The starting design is an antibody Fv modelled against a YbaB/EbfC family DNA-binding protein from Weeksellaceae, possibly one domain of it. Every structure and every change in binding here is computed, not measured.

Target: MLKNISTEKTILLRQKQEEIKRKLDQEFIIYNSGHISIRLSLLGNIIEISNPGSKGLIDIITIINEATTEARQLFDVKQAEMLQKELVNLI

Starting design: VH: EVQLVESGGGLVQPGGSLRLSCAASGFPFGFYDMHWVRQAPGKGLEWVASIDYDDGKTYYADSVKGRFTISADTSKNTAYLQMNSLRAEDTAVYYCAREFNLFLLPINGPFDYWGQGTLVTVSS VL: DIQMTQSPSSLSASVGDRVTITCRASQSIRSYLAWYQQKPGKAPKLLIYSVRLKGSGVPSRFSGSRSGTDFTLTISSLQPEDFATYYCQQYLDYPLGWTFGQGTKVEIK

Modelled complex:
């Protein structure tokens, strides 16, 4: 499918990829576990943790790792979907 | 628009055979994994079989292994389910479903489009 | 072998209610979790995939979330057209197959 894409279309796809990444870098999710809520970017940067004193440190670390894993997976899926849509429009 | 249309269901005796077809349109058929999912009357959804668009590998639920064969003909945009040695417990509505594949990210996807279903009744 | 256990099996609710349906995986499925809506006599319709991404044309009142291996579908304000049976599905990878939960029937109270 991608084998015969022109140099011009390849440059456009790279430009769209960077645009999509910049858009996704500005998104965040809220991950909930019990009484704890973690607000984080799709890149995994923690913005806020609500009610952190309700859990011990090991439990908080576990919840953070779950949250960042989910954010990363969401980033990868959304990036692939958006790029695939752009590629289909070019061919 | 994406459409999946199943056909080939009907009444068959135990031990008999049926071949179901799933005619696809509105999308590039050869880039999508295809699945069969069944639903017995009043029961939930049960995955039956899958065919991988890339390498053509097939996968089956334990309940149908050795009896059912999924295949696809990309020149006809059609998936098939050959059902042999049918049993009463195979009675169900059979749906074909398309997997939303991300060909830029090699991961599995959800079933984003389903056909209307075709009823298979296995009875004496 | 992955089991997907939904709860409750059925519930009764009124238009405007907040409805929560849960689905538990017997082992990690990461974020490979979808929700489907099925009305009587109709094929299932994809609502949510990857835990929280909406399928095509899905109203904003539907949302999904995760805590570990526990997954939740929420309908923030139930509408008349939302009375249906809901299924979760894991789609991680073979050899685990594609497993559906047993379904949750949402009925008018």
């Amino acid at each position: 499918m991608l084998k015969n894409i022109s140099t011009e279309k390849t440059i456009l796809l790279r430009q769209k990829q960077e645009e999509i990444k910049r858009k996704l870098d500005q998104e965040f999710i809220i991950y909930n576990s019990g009484h704890i809520s973690i607000r984080l970017s799709l890149l995994g940067n923690i913005i806020e943790i609500s009610n952190p004193g309700s859990k011990g440190l090991i439990d908080i670390i576990t919840i953070i790792n779950e949250a960042t894993t989910e954010a990363r997976q969401l980033f990868d899926v959304k990036q692939a979907e958006m790029l695939q849509k752009e590629l289909v429009n070019l061919i | 628009e994406v459409q999946l249309v199943e056909s080939g269901g009907g009444l068959v005796q135990p031990g008999g055979s049926l071949r179901l077809s799933c005619a696809a349109s509105g999308f590039p058929f050869g880039f999508y994994d295809m699945h069969w999912v069944r639903q017995a009357p009043g029961k939930g959804l049960e995955w039956v079989a899958s065919i991988d668009y890339d390498d053509g590998k097939t996968y089956y639920a334990d309940s149908v292994k050795g009896r059912f064969t999924i295949s696809a003909d990309t020149s006809k945009n059609t998936a098939y389910l050959q059902m042999n040695s049918l049993r009463a417990e195979d009675t169900a509505v059979y749906y074909c479903a398309r997997e939303f594949n991300l060909f830029l990210l090699p991961i599995n996807g959800p079933f984003d489009y389903w056909g209307q279903g075709t009823l298979v009744t296995v009875s004496s | 072998d992955i089991q997907m256990t939904q709860s409750p099996s059925s519930l009764s609710a009124s238009v405007g209610d907040r409805v929560t349906i849960t689905c538990r995986a017997s082992q990690s499925i990461r974020s490979y979790l979808a929700w489907y809506q099925q009305k009587p006599g109709k094929a299932p319709k994809l609502l949510i995939y990857s835990v929280r991404l909406k399928g095509s044309g899905v109203p904003s009142r539907f949302s999904g979330s995760r805590s570990g291996t526990d997954f939740t579908l929420t309908i923030s304000s139930l509408q008349p057209e939302d009375f249906a049976t809901y299924y979760c599905q894991q789609y991680l990878d073979y050899p685990l197959g594609w497993t559906f939960g047993q379904g949750t029937k949402v009925e008018i109270k």

H: and L: mark the binder's heavy and light chains, numbered sequentially along each; unprefixed residues are the target's. CDR-H3 lies along a helical stretch from D76 to L87. The light chain covers E70 to E81 and reaches the strand from I29 to S33. The starting design is the first lead.

## Design 1

What does H:F103Y+L:V51K do? H:F103 in CDR-H3 packs on Q84 and L87, its backbone bonding to Q84, while L:V51 in CDR-L2 grazes E70.

Result: The pair is predicted to be severely damaging. No reliable pose emerges, so contacts cannot show which replacement is responsible.

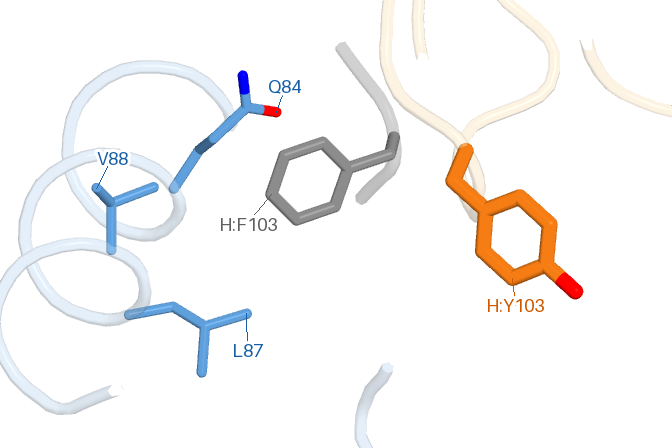
H:F103Y overlaid on the lead's pose near Q84, L87 and V88, with the old side chain gray, the new orange and target residues blue. Throughout, dashed lines are the polar contacts of just the one model drawn; the text counts only contacts that most of the models share.

## Design 2

How does L:S31M+L:R52I fare? L:S31 in CDR-L1 hydrogen-bonds to Q73 through backbone and side chain. L:R52 in CDR-L2 packs on I29 and L74 and forms a salt bridge with E70.

Result: This is predicted to be damaging. Methionine touches E70, Q73 and L74, but isoleucine keeps only L74. Both Q73 bonds and the salt bridge vanish, as do contacts from L:R30 and L:G68. The added packing probably cannot repay these losses.

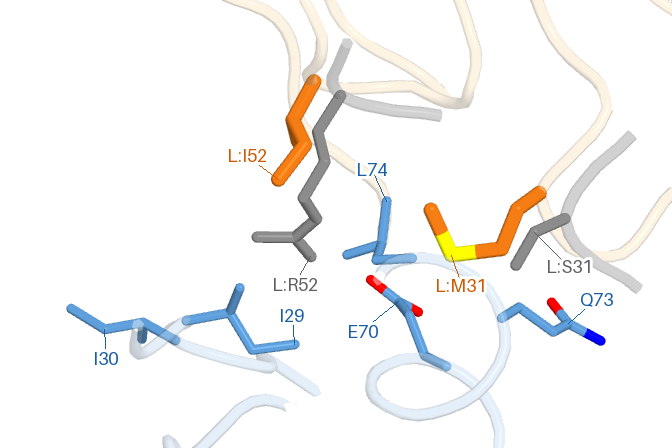
L:S31M+L:R52I beside I29, E70, Q73 and L74.

## Design 3

What about H:F100Y, where the CDR-H3 phenylalanine rests against E81?

Result: The replacement is predicted to be advantageous and enters the lead. Tyrosine keeps the packing and adds a hydrogen bond to E81, likely because its hydroxyl offers the carboxylate a donor.

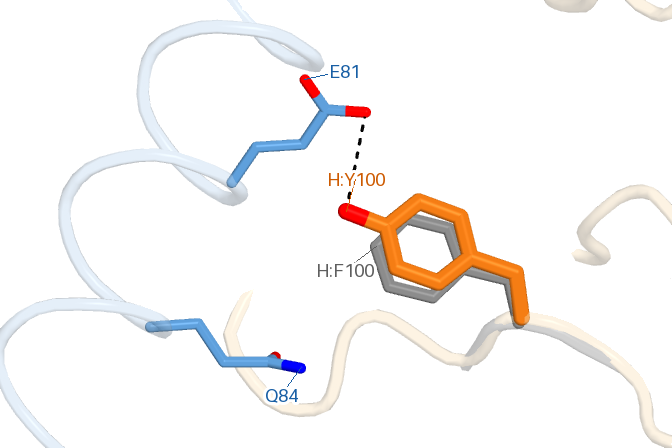
H:F100Y beside E81 and Q84.

## Design 4

What follows from H:F31D+H:L104F? H:F31 in CDR-H1 packs on M1, and H:L104 in CDR-H3 on L83 and Q84.

Result: Together they are predicted to be advantageous, and both carry forward. Aspartate hardly reaches M1, while phenylalanine adds L2 and L87. Fuller coverage of this leucine patch may explain the gain, though neither replacement is tested alone.

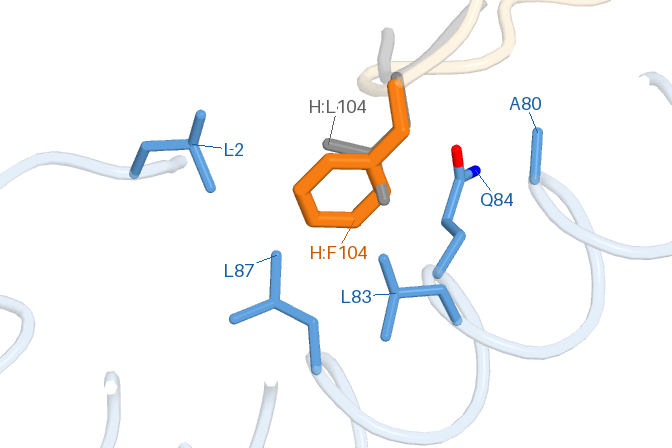
H:L104F among L2, L83, Q84 and L87.

## Design 5

How does H:F104W compare with the phenylalanine lying against L2, L83, Q84 and L87?

Result: Tryptophan is predicted to be damaging. It gains L13 and A80 but leaves L87, suggesting that the larger ring fits the patch less well.

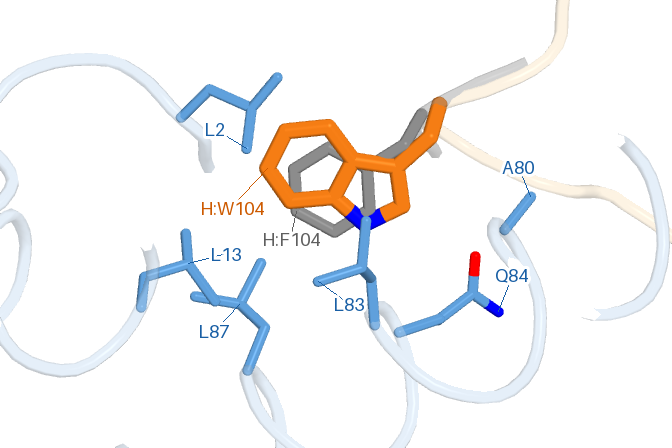
H:F104W among L2, L13, L83 and L87.

## Design 6

What does L:L53Q do in CDR-L2, where leucine packs on L74, V77 and K78?

Result: The change is predicted to be damaging. Glutamine retains only L74, which L:R52 stops touching. A polar amide probably suits this largely hydrocarbon surface poorly.

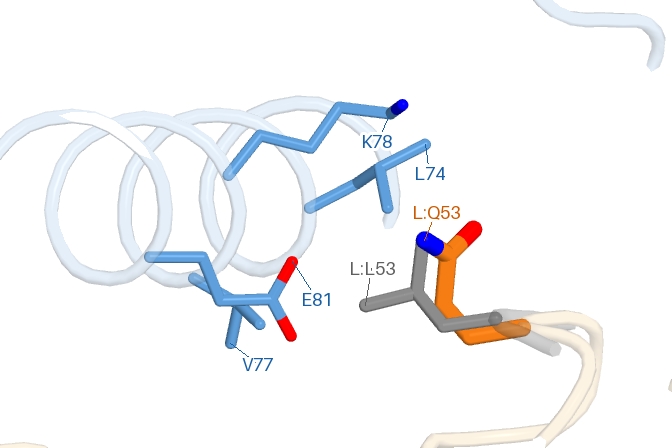
L:L53Q near L74, V77 and K78.

## Design 7

How does H:L105N+L:S31N fare? H:L105 in CDR-H3 sits on D76, V77 and A80, and L:S31 bonds to Q73.

Result: The combination is predicted to be severely damaging. H:N105 only brushes the leucine's partners, and L:N31 touches Q73 without bonding. Either loss could contribute.

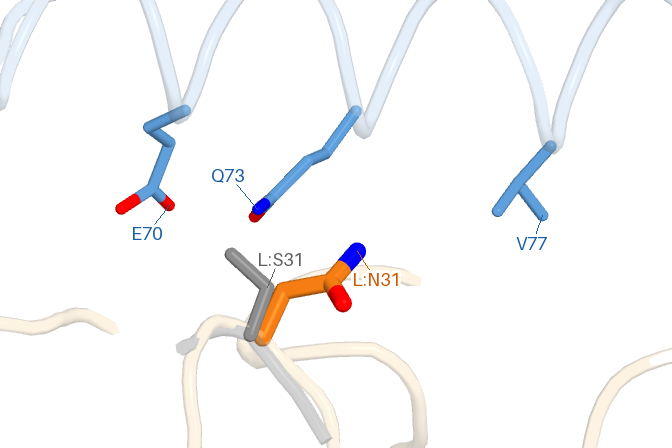
L:S31N near E70, Q73 and V77.

## Design 8

What about H:F103W? In the current lead, H:F103 touches M1 and Q84, with a backbone bond to Q84.

Result: Tryptophan is predicted to be tolerated, with no clear gain, so the lead stays. It keeps those contacts and adds L2, L87 and V88, but L:S31 loses a bond to Q73, perhaps offsetting the extra packing.

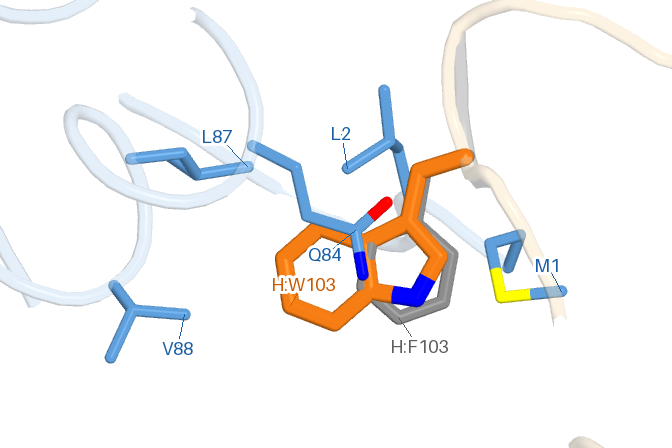
H:F103W among M1, L2, Q84, L87 and V88.

## Design 9

What happens with L:L53A, at the leucine covering L74, V77 and K78?

Result: Alanine is predicted to be severely damaging. It scarcely reaches L74 and loses the others. Together with glutamine, this suggests the site needs both bulk and nonpolar character.

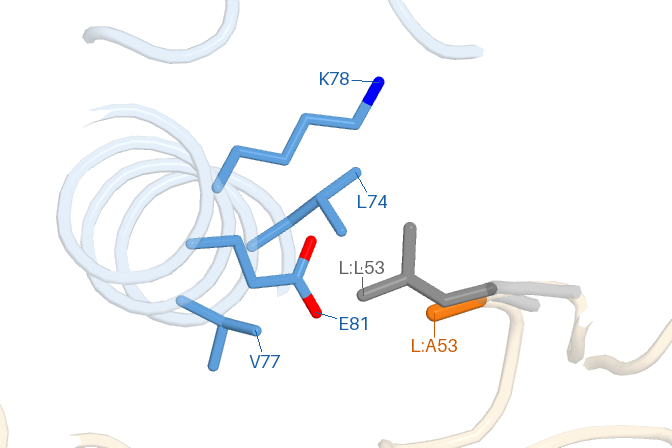
L:L53A near L74, V77 and K78.

## Design 10

What does H:F103T+L:S31H do? H:F103 packs on M1 and Q84, and L:S31 bonds to Q73.

Result: The pair is predicted to be damaging. Threonine trades the ring's packing for an extra hydrogen bond to Q84. Histidine bonds to Q73 through its side chain but loses the backbone bond. Either change may be costly.

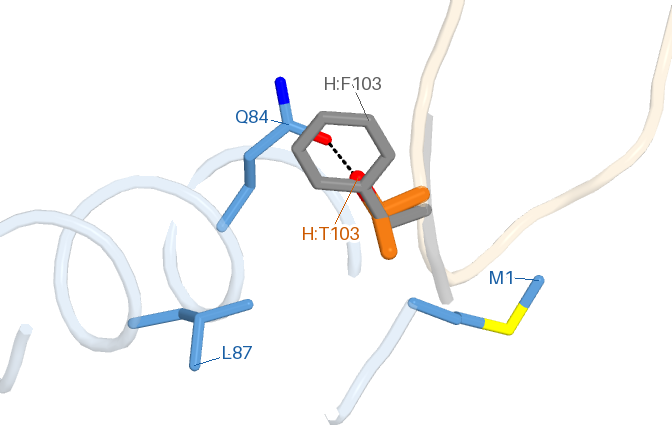
H:F103T near M1, Q84 and L87.

## Design 11

How does H:N101S+L:Y49W compare? The backbone of H:N101 in CDR-H3 bonds to Q84, and framework residue L:Y49 packs on and hydrogen-bonds to E81.

Result: These replacements are predicted to be damaging. Serine preserves the backbone bond, whereas tryptophan leaves E81 for V77. Losing E81 seems the likelier cause, although it is not isolated here.

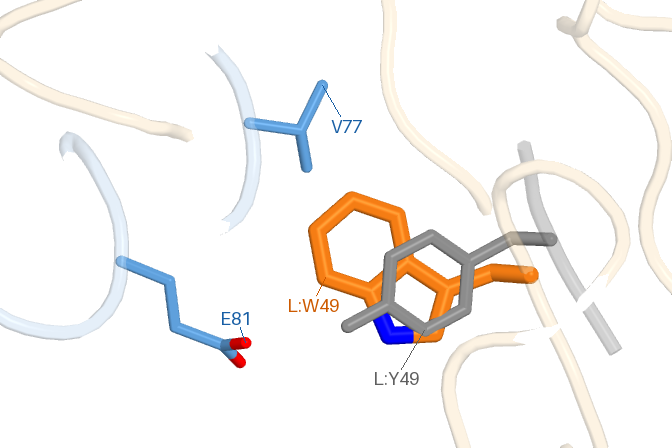
L:Y49W beside V77 and E81.

## Design 12

What follows from H:L105M+L:S31R, replacing the leucine on D76, V77 and A80 and the serine bonded to Q73?

Result: This design is predicted to be severely damaging. Methionine keeps the leucine's partners, but arginine only packs on Q73, and L:S67 and L:G68 lose their bonds to S33 and Y31. Arginine may displace the light chain, though methionine could share the blame.

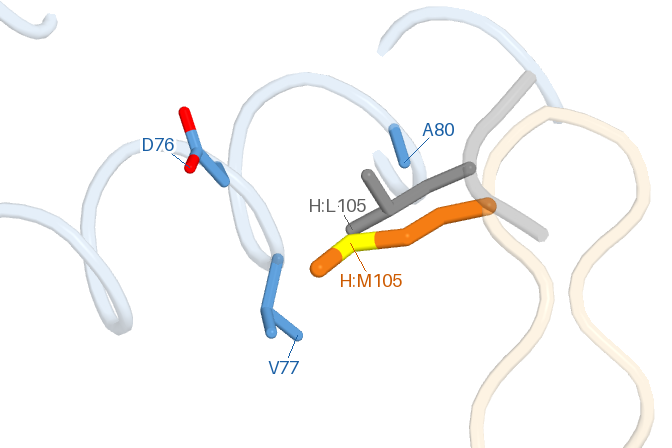
H:L105M against D76, V77 and A80.

## Design 13

What does L:Y49F do, given that the tyrosine packs on and bonds to E81?

Result: The replacement is predicted to be severely damaging, and the complex cannot be modelled with confidence. Only a hydroxyl is removed, so its bond to E81 is probably an anchor.

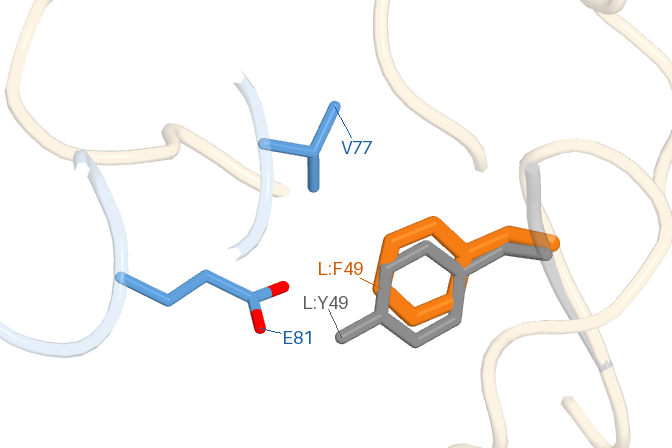
L:Y49F overlaid on the lead's pose near V77 and E81.

## Design 14

How does H:L105G fare, where leucine covers D76, V77 and A80?

Result: Glycine is predicted to be severely damaging. It merely grazes A80, and although H:P106 now meets V77, that apparently cannot replace the leucine. Glycine may also loosen the loop.

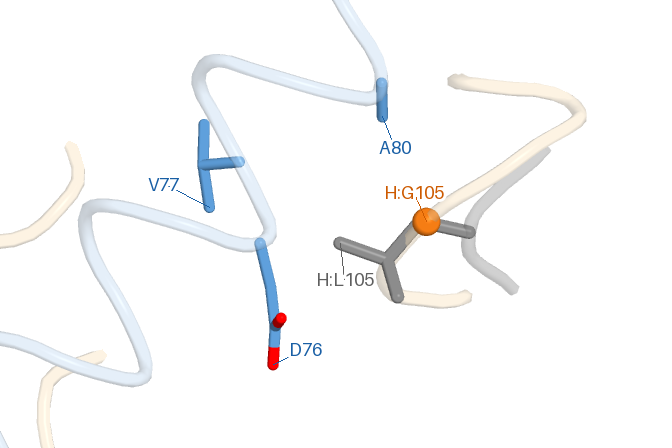
H:L105G beside D76, V77 and A80.

## Design 15

What about L:S31I, at the serine whose backbone and side chain both bond to Q73?

Result: Isoleucine is predicted to be advantageous and joins the lead. It gives up the side-chain bond, keeps the backbone bond and packs on E70, Q73 and L74. Adding packing while keeping that bond may be the key: methionine, asparagine, histidine and arginine all lack it, though each comes with a second replacement.

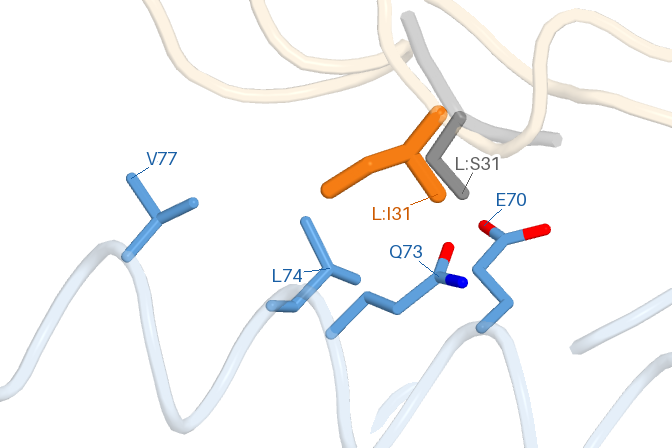
L:S31I among E70, Q73, L74 and V77.

## Design 16

What happens with L:R30G in CDR-L1, where arginine leans on Q73?

Result: Glycine is predicted to be tolerated, with about the same outcome, and is not adopted. Contact with Q73 nearly disappears, so it probably contributes little.

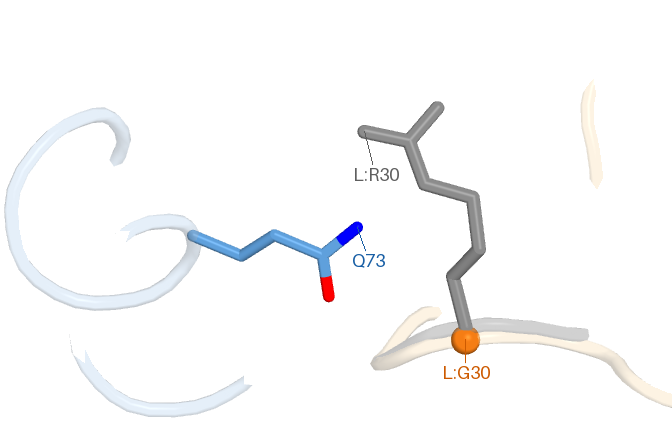
L:R30G beside Q73.

## Design 17

What does H:I107G do to a CDR-H3 position that only brushes V77?

Result: It is predicted to be tolerated but brings no gain, leaving the lead unchanged. Glycine makes no lasting target contact, and H:F103 stops packing on Q84. The isoleucine seems peripheral.

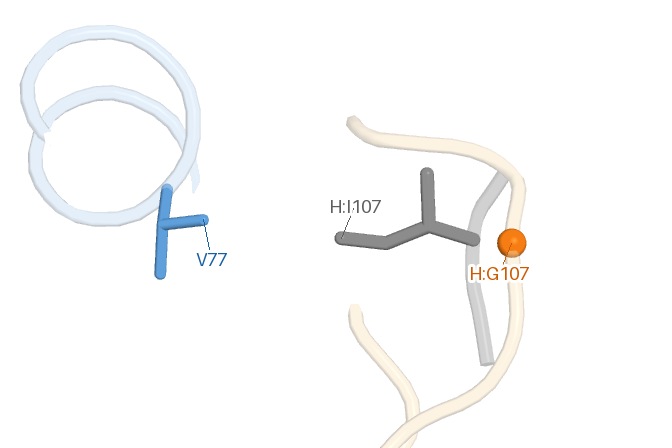
H:I107G near V77.

## Design 18

How does H:F103G+L:L53Y fare? H:F103 now packs on Q84 alongside its backbone bond, and L:L53 on L74 and K78.

Result: The pair is predicted to be severely damaging. Glycine keeps only the backbone bond. Tyrosine packs on L74, V77 and K78 and bonds to the L74 backbone. L:S67 switches from S33 to N32, while L:I31 and L:R52 lose their bonds to Q73 and I30. A shifted light chain, the missing H:F103 ring or both may be responsible.

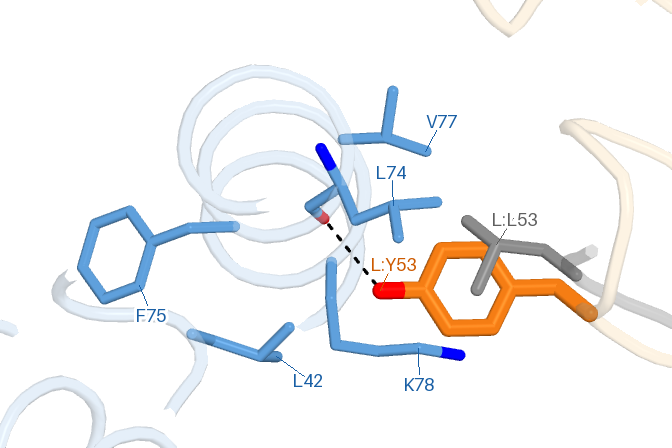
L:L53Y among L42, L74, V77 and K78.

## The final design

The best is design 15, carrying H:F31D+H:F100Y+H:L104F+L:S31I. It is predicted to be strongly advantageous over the start, with a confidently modelled interface.

Final design: VH: EVQLVESGGGLVQPGGSLRLSCAASGFPFGDYDMHWVRQAPGKGLEWVASIDYDDGKTYYADSVKGRFTISADTSKNTAYLQMNSLRAEDTAVYYCAREYNLFFLPINGPFDYWGQGTLVTVSS VL: DIQMTQSPSSLSASVGDRVTITCRASQSIRIYLAWYQQKPGKAPKLLIYSVRLKGSGVPSRFSGSRSGTDFTLTISSLQPEDFATYYCQQYLDYPLGWTFGQGTKVEIK

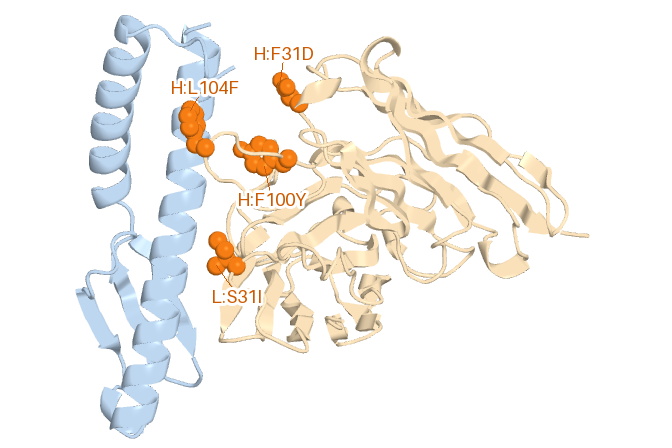
The final complex, with the target pale blue, the binder pale orange and the replaced side chains as orange spheres.

## What this target wants

The predictions favor tyrosines at L:49 and H:100, both offering hydroxyls to E81. Along the helix they favor fitted nonpolar side chains: phenylalanine at H:104 for the leucine patch, leucine at H:105 over V77 and A80, leucine at L:53 against L74 and K78, and isoleucine at L:31 with its backbone bonded to Q73. H:103 accepts phenylalanine or tryptophan.

The best model also retains backbone bonds from H:101 and H:103 to Q84, salt bridges from L:R52 and L:R66 to E70, and bonds from L:S67 and L:G68 to the strand. L:30 and H:107 appear forgiving.

The predictions argue against removing the L:Y49 hydroxyl, shrinking L:L53 or H:L105, putting glutamine at L:53, or enlarging H:F104 to tryptophan. Extra contacts appear to offer little when they disturb the bonds that position the light chain.